User: The target is a DUF7344 domain-containing protein from Halobacteriales.

Target sequence: MKNGVADGRADDSRAVPSPRDSESEAPPLSEDNLFDALSSKRGRYVLLALRRADGPVEIDDLVETVASWETGKPIDLVSQDHRKRVLTSLRHSQLPKLAMMGLIEYDETTVERDSYAEQADPYLDIAAARDQNVDL

Starting minibinder: RRRYPVSYEDLSYDVARALEEVNGEEVETDFTLVGGSLDEDDNTITEVYEDADGNTLTVYYKLDPDGDVTLIAAYLDANR

Predicted complex (target, then binder):
């Protein structure tokens, strides 16, 4: 598959693995579970933010990044009410769901990628290419 | 038990107004989250906050299909 450099999509310098050429170090997640975990835009933004950070992220910083991407606003223009909504949903919905799938690990202050996170990356790449607000 | 329905955009303002109504004067109060859960049967999130005086603010959100939350209601129970 080729999209050229100007399209910002996967380029011919990277082969798409065939289903039979998997090299995952963790057992594969089922496609149903993976798509269920990725069904939330906010959940996908969590995974993208963690991949960009390449390490643990403070939950308050994660909230700011997600809220900024959702609105297309710079971080300093995101309202406190919006940050509160994002924090509330992450705390009770997206973070527990992603953690149960082994995609992230988190506590009250930090979030980071876990052993299954790389299995989501090809799908996140497709979603990010279609989303004008994500700044990787 | 006092009930103060709130709009999502006015949550902090309505909490301050509710506390002022109970106390009779303008109040600055910090609430701390002390409990929370998601009921997956009806997608309701409940959060419970407490201030230093033991007043309890209970806030209900609906978890929307797109993963955002919508404020349903907030209730202030004054300690005593």
């Amino acid at each position: 598959m080729k999209n050229g450099v100007a399209d910002g999509r996967a380029d011919d310098s990277r082969a798409v693995p065939s289903p039979r050429d998997s090299e995952s170090e963790a057992p594969p997640l089922s496609e149903d579970n993976l798509f269920d975990a990725l069904s939330s835009k906010r959940g996908r933004y969590v995974l993208l933010a963690l991949r960009r950070a390449d390490g643990p992220v403070e939950i308050d910083d994660l909230v700011e990044t997600v809220a900024s991407w959702e609105t297309g606003k710079p971080i300093d223009l995101v309202s406190q009410d919006h940050r509160k909504r994002v924090l509330t949903s992450l705390r009770h919905s997206q973070l527990p769901k992603l953690a149960m799938m082994g995609l992230i690990e988190y506590d009250e202050t930090t979030v980071e990628r876990d052993s299954y996170a790389e299995q989501a990356d090809p799908y996140l790449d497709i979603a990010a290419a279609r989303d004008q607000n994500v700044d990787l | 038990r006092r009930r103060y329905p709130v709009s999502y955009e006015d949550l902090s303002y309505d909490v301050a107004r509710a506390l002022e109504e109970v106390n009779g004067e303008e109040v600055e109060t910090d609430f701390t989250l002390v409990g929370g859960s998601l009921d997956e049967d009806d997608n309701t999130i409940t959060e419970v906050y407490e201030d230093a005086d033991g007043n309890t603010l209970t806030v209900y959100y609906k978890l929307d299909p797109d993963g955002d939350v919508t404020l349903i209601a907030a209730y202030l129970d004054a300690n005593r």

All structures and binding effects here come from computation rather than measurement.

Is the binder swap L11I a predicted improvement or a regression from the start?

Advisor: An improvement, so it becomes the current lead. Neither leucine nor isoleucine at this strand 2 position holds steady contact with the target. The binder's pose shifts, but no direct contact explains the gain.

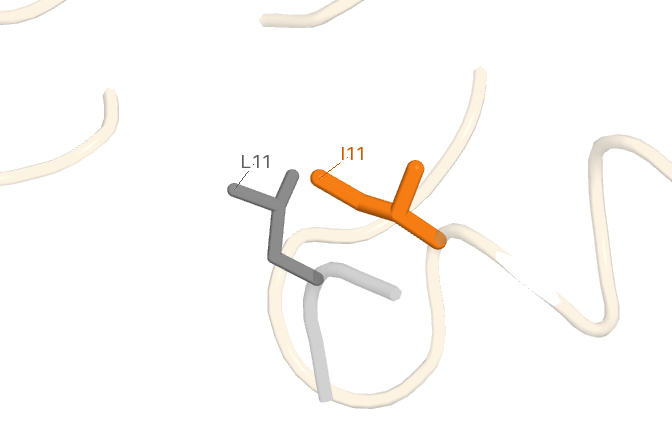
L11I, with no target residue near enough to draw; close-ups show old side chains in gray, new ones in orange and target residues in blue. The close-ups each come from a single predicted structure, whose polar contacts are dashed; the text goes by what most predictions agree on, which may be fewer bonds.

User: True or false: relative to the current lead, V69G is predicted to favor binding.

Advisor: False; it strongly disfavors predicted binding and is dropped. V69, on strand 7, packs against the target's helical R85, T88 and S89. With glycine, no reliable pose emerges, probably because removing the side chain leaves a gap and makes the strand more flexible.

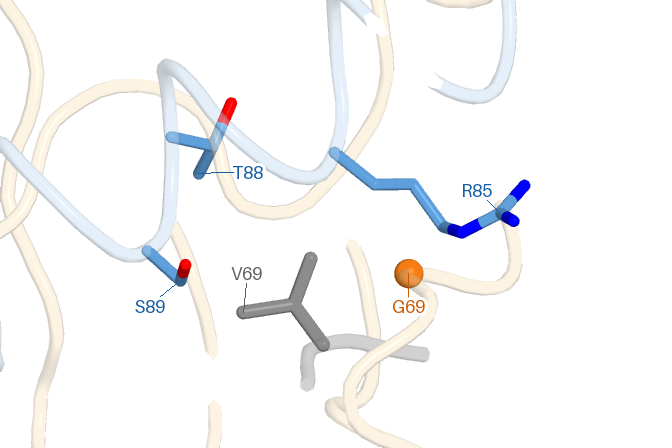
V69G beside target R85, T88 and S89.

User: Does Y8T+E47R give the target a stronger predicted partner than the current lead?

Advisor: No, a far weaker one, with no dependable pose. In the lead, the loop residue Y8 has no steady target contact, while E47 on strand 5 hydrogen-bonds to and rests against target H92. Arginine may be repelled by nearby target R91, though neither swap is tested alone.

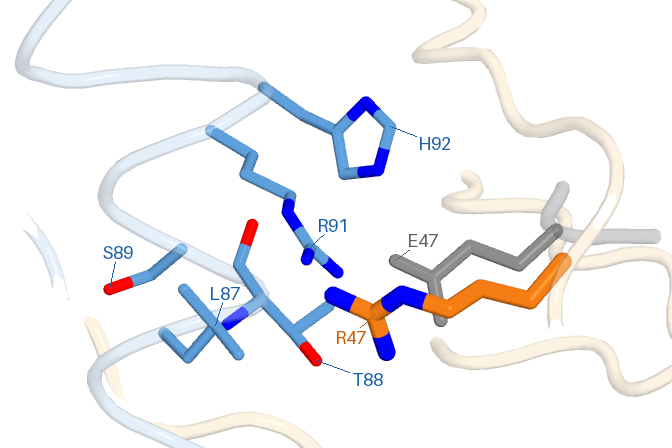
E47R near target L87, T88, S89, R91 and H92.

User: Does Y8H+L38R tighten or loosen the modelled complex?

Advisor: It loosens it greatly, leaving the binder's placement uncertain. Y8 has no lasting contact to lose, and L38 on strand 4 only grazes target H92. Such sparse contacts don't explain the drop.

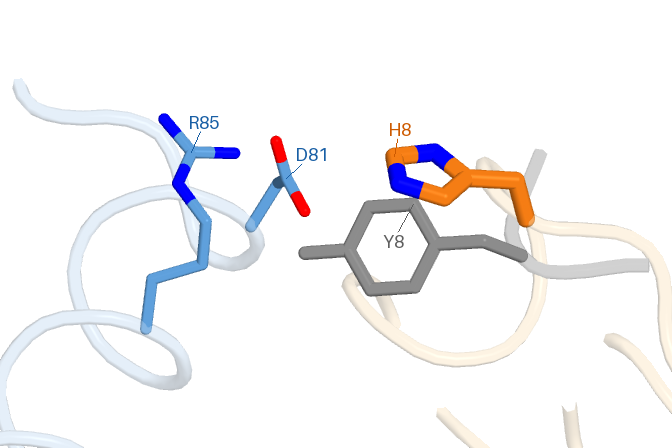
Y8H near target D81 and R85.

User: I only want variants that improve predicted binding. Does I45N qualify?

Advisor: It doesn't; predicted binding falls sharply. I45, on strand 5, lies against target T88 and H92, and with asparagine the model cannot settle on a pose. The residues are similar in size, so the likely problem is a polar amide where nonpolar packing is needed.

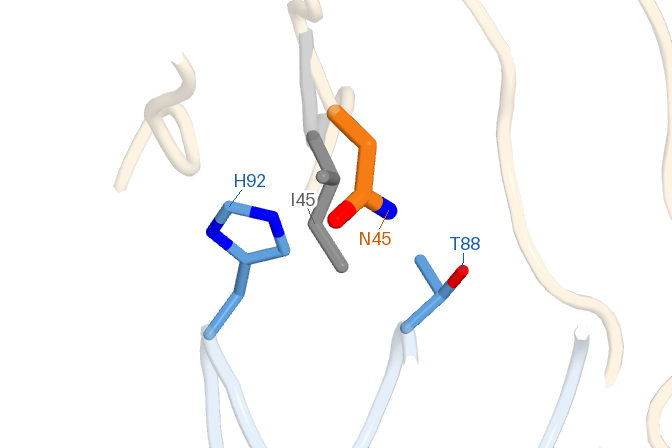
I45N beside target T88 and H92.

User: Does predicted binding survive E47K+V69T intact?

Advisor: No, it weakens severely, and no convincing pose remains. Lysine reverses the charge of the residue bonded to target H92. Threonine keeps valine's shape but brings a hydroxyl to the patch around target R85, T88 and S89. Either could be responsible.

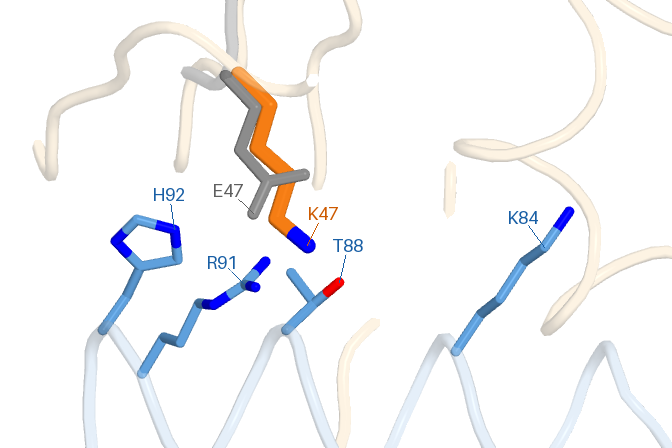
E47K near target K84, T88, R91 and H92.

User: Is L33E+Y61L an improvement or a regression in predicted binding?

Advisor: A large regression, without a reliable pose. In the lead, L33 on strand 4 leans on target R91, and Y61 on strand 6 on target T88. Glutamate could in principle pair with arginine, but it gives up nonpolar surface, while leucine lacks tyrosine's broad ring. Their effects can't be separated.

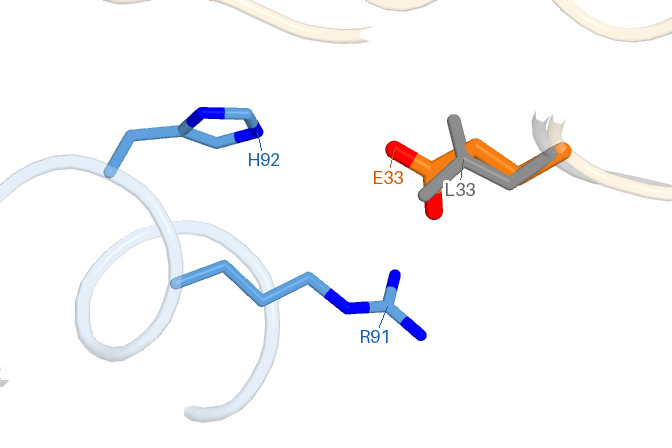
L33E near target R91 and H92.

User: True or false: Y61F+P65G would favor binding in the model.

Advisor: False; modelled binding is much worse, and the pose is uncertain. Phenylalanine keeps the ring that meets target T88 but loses the hydroxyl. P65 sits in a loop with no steady target contact, and glycine may make that loop too flexible. The contacts don't settle which matters.

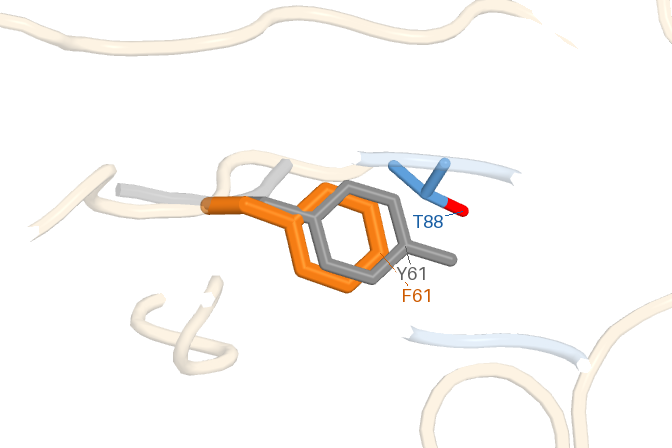
Y61F beside target T88.

User: Would L33D+V69S make a stronger predicted partner?

Advisor: No, a much weaker one that the model cannot place with confidence. L33 packs on target R91, and V69 on target R85, T88 and S89. Both become smaller and polar, so lost nonpolar packing is a plausible cause, consistent with the earlier swaps at these positions.

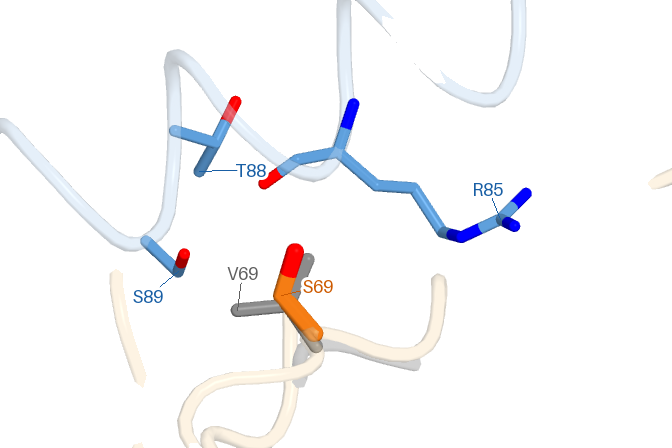
V69S beside target R85, T88 and S89.

User: In the model, does G35S+E47D tighten or loosen the complex?

Advisor: It tightens the modelled complex and becomes the current lead. Position 35, on strand 4, makes no steady contact before or after. The shorter D47 keeps its negative charge and hydrogen-bonds to target T88 instead of H92.

The pose shifts too. The backbones of binder I11 and S12, along with the S12 side chain, now hydrogen-bond to target D81, while L63 leaves target S93 and V69 leaves target T88. The new bonds may outweigh the lost packing, but neither swap can take sole credit.

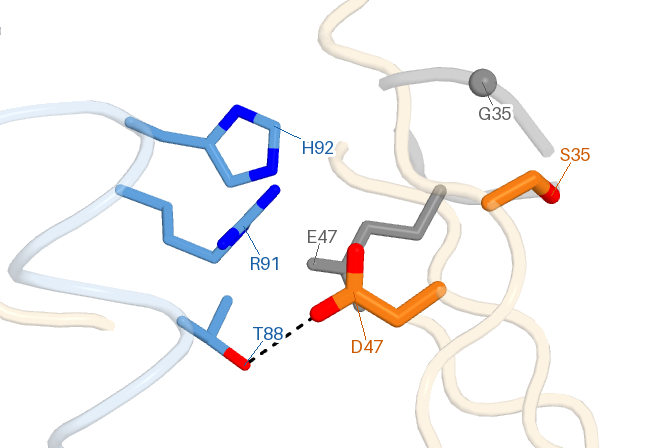
E47D and G35S, with target T88, R91 and H92.

User: Does D10V+S37T qualify as a gain in predicted binding?

Advisor: It doesn't; predicted binding drops steeply, and no trustworthy pose is found. D10 on strand 2 only brushes target D81, and S37 on strand 4 only brushes target H92. These light contacts leave the loss unexplained.

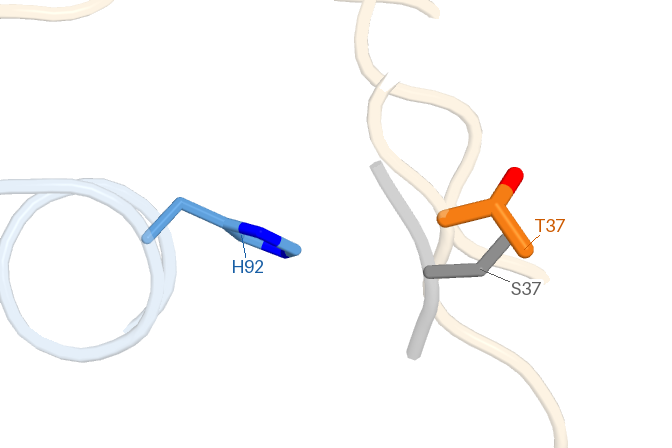
S37T, from D10V+S37T, beside target H92.

User: Does modelled binding come through A18V+S37T intact?

Advisor: Yes, and the prediction improves, making this the current lead. Position 18, on strand 3, has no steady target contact either way, and T37 skims target H92 as serine did. Both new residues are beta-branched and may steady their strands. The result also suggests that D10V was the trouble in the previous variant, in that sequence and pose.

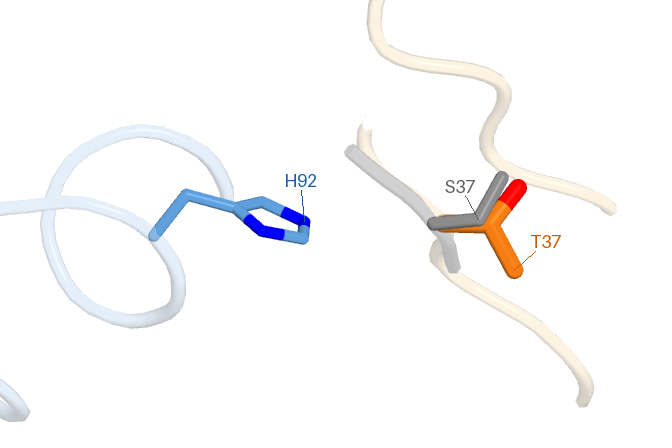
S37T, from A18V+S37T, beside target H92.

User: For predicted binding, is S12G+I45R a step forward or back?

Advisor: A long step back, with no settled pose. Glycine removes the S12 hydroxyl that bonds to target D81, and arginine puts a long, charged chain where I45 meets target T88 and H92. This fits a need for nonpolar packing at 45, though S12G may contribute.

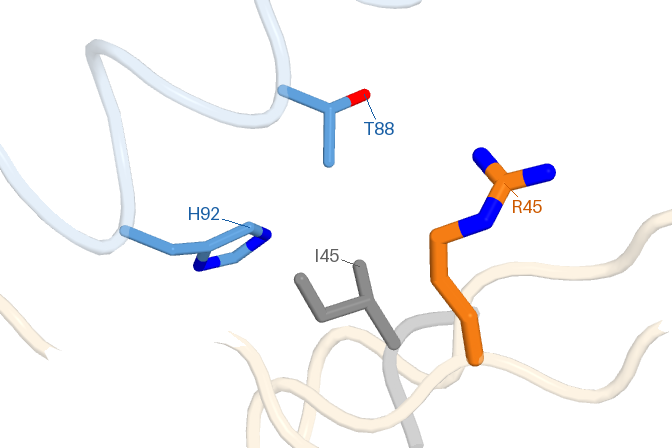
I45R beside target T88 and H92.

User: True or false: D10N+V15T is expected to favor binding.

Advisor: True; predicted binding improves, and this is now the current lead. D10 sits near the like-charged target D81, whereas neutral N10 packs against target L87, so relief of repulsion may help. Position 15, on strand 3, has no steady contact in either form, but its contribution can't be excluded.

The binder also shifts. I11 and S12 lose their bonds to target D81, Y8 gains packing and a backbone hydrogen bond with target K84, and E9 settles against target Q80.

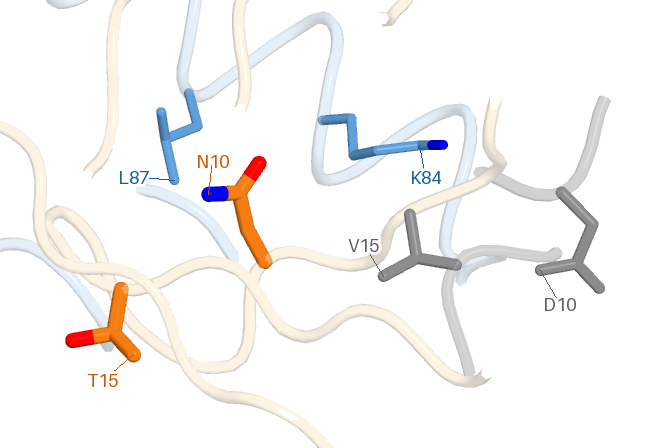
D10N and V15T, with target K84 and L87.

User: Does S12E+L38I offer the target a stronger partner in the model?

Advisor: No, a far weaker predicted one. E12, like serine, only grazes target D60 and L87, while I38 loses leucine's faint touch on target H92. Binder Y13 gains packing on target E108. Glutamate near D60 may be unfavorable, but these small changes don't clearly account for so large a drop.

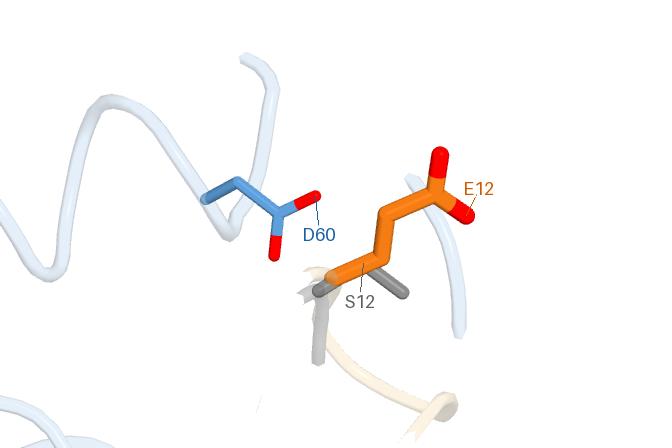
S12E near target D60.

User: Does Y8R+N10I+Y61W+D68R tighten or loosen the computed complex?

Advisor: It loosens it greatly. R8 and I10 lose their predecessors' contacts with target K84 and L87, respectively, and E9 leaves target Q80. On strand 7, D68 forms salt bridges with target R42 and R85, whereas R68 puts a like charge beside R42.

W61 does spread beyond target T88 onto K84 and R85. Binder I11, Y13 and G67 also gain contacts with target K84, E108 and S89, respectively. The charge reversal is a likely liability, but no swap is isolated.

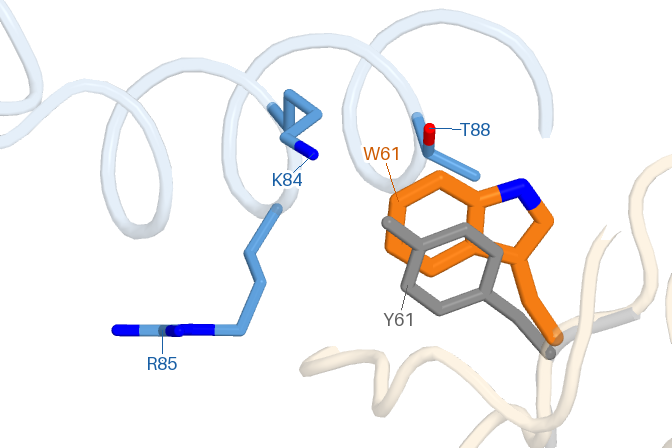
Y61W beside target K84, R85 and T88.

User: Does V48T meet the bar of better predicted binding?

Advisor: It doesn't; predicted binding is about flat, so the lead stays. Neither residue at this strand 5 position has steady target contact, and their similar shapes probably make the exchange easy to tolerate.

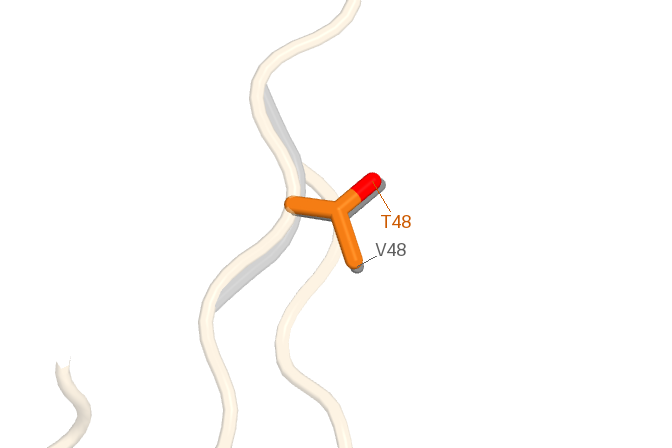
V48T, with no target residue close enough to show.

User: Is predicted binding preserved with N10V+E26Q+L33F+V48T?

Advisor: Yes, and the prediction improves, so all four swaps are kept. N10 packs only on target L87, while V10 lies against target R83, K84 and L87 and makes a backbone hydrogen bond to target Q80. F33 retains leucine's packing on target R91, although D47 loses a salt bridge to that arginine. Positions 26, on strand 4, and 48 make no steady contact before or after.

V10's broader packing is a plausible contributor, though unproven. Valine here also appears in the much poorer D10V+S37T, so its value seems to depend on the surrounding sequence and pose.

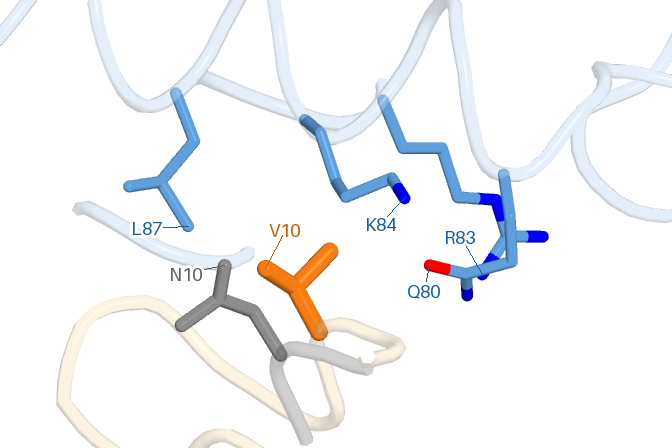
N10V among target Q80, R83, K84 and L87.

User: Which design is best overall, and what does this target want from a binder?

Advisor: That last variant, which has a confidently modelled interface and is predicted to bind far better than the start. It carries D10V, L11I, V15T, A18V, E26Q, L33F, G35S, S37T, E47D and V48T.

Final sequence: RRRYPVSYEVISYDTARVLEEVNGEQVETDFTFVSGTLDEDDNTITDTYEDADGNTLTVYYKLDPDGDVTLIAAYLDANR

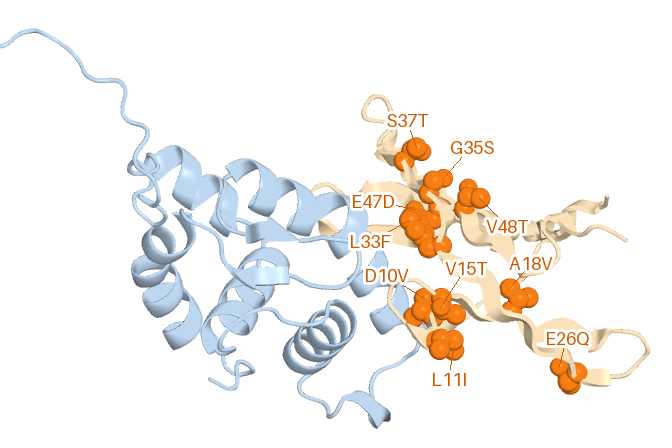
The final complex, with the target in pale blue, the binder in pale orange and side chains changed from the start as orange spheres.

The predictions favor strands that cover the target's helical surface from Q80 to Q94. The clearest preferences are for branched, nonpolar side chains at binder 45, against target T88 and H92, and at 69, against target R85, T88 and S89. Tyrosine at 61 adds packing on target T88, and leucine or phenylalanine at 33 covers target R91.

Acidic residues appear to suit binder 47, which hydrogen-bonds to target H92 in the final model, and 68, which pairs with target R42 and R85. Beside it, the G67 backbone bonds to target Q94.

In the final pose, binder Y8, E9 and V10 hold the stretch from target Q80 to L87, with an uncharged residue favored at 10. Binder Y13 packs on target I59, L87 and R91, with backbone bonds to D60 and R91.

The predictions argue against a polar residue at 45 or glycine at 69. With less certainty, since these swaps come in combinations, they also disfavor positive charges at 47 or 68, acids at 33, polar residues at 69, and replacing Y8 or Y61.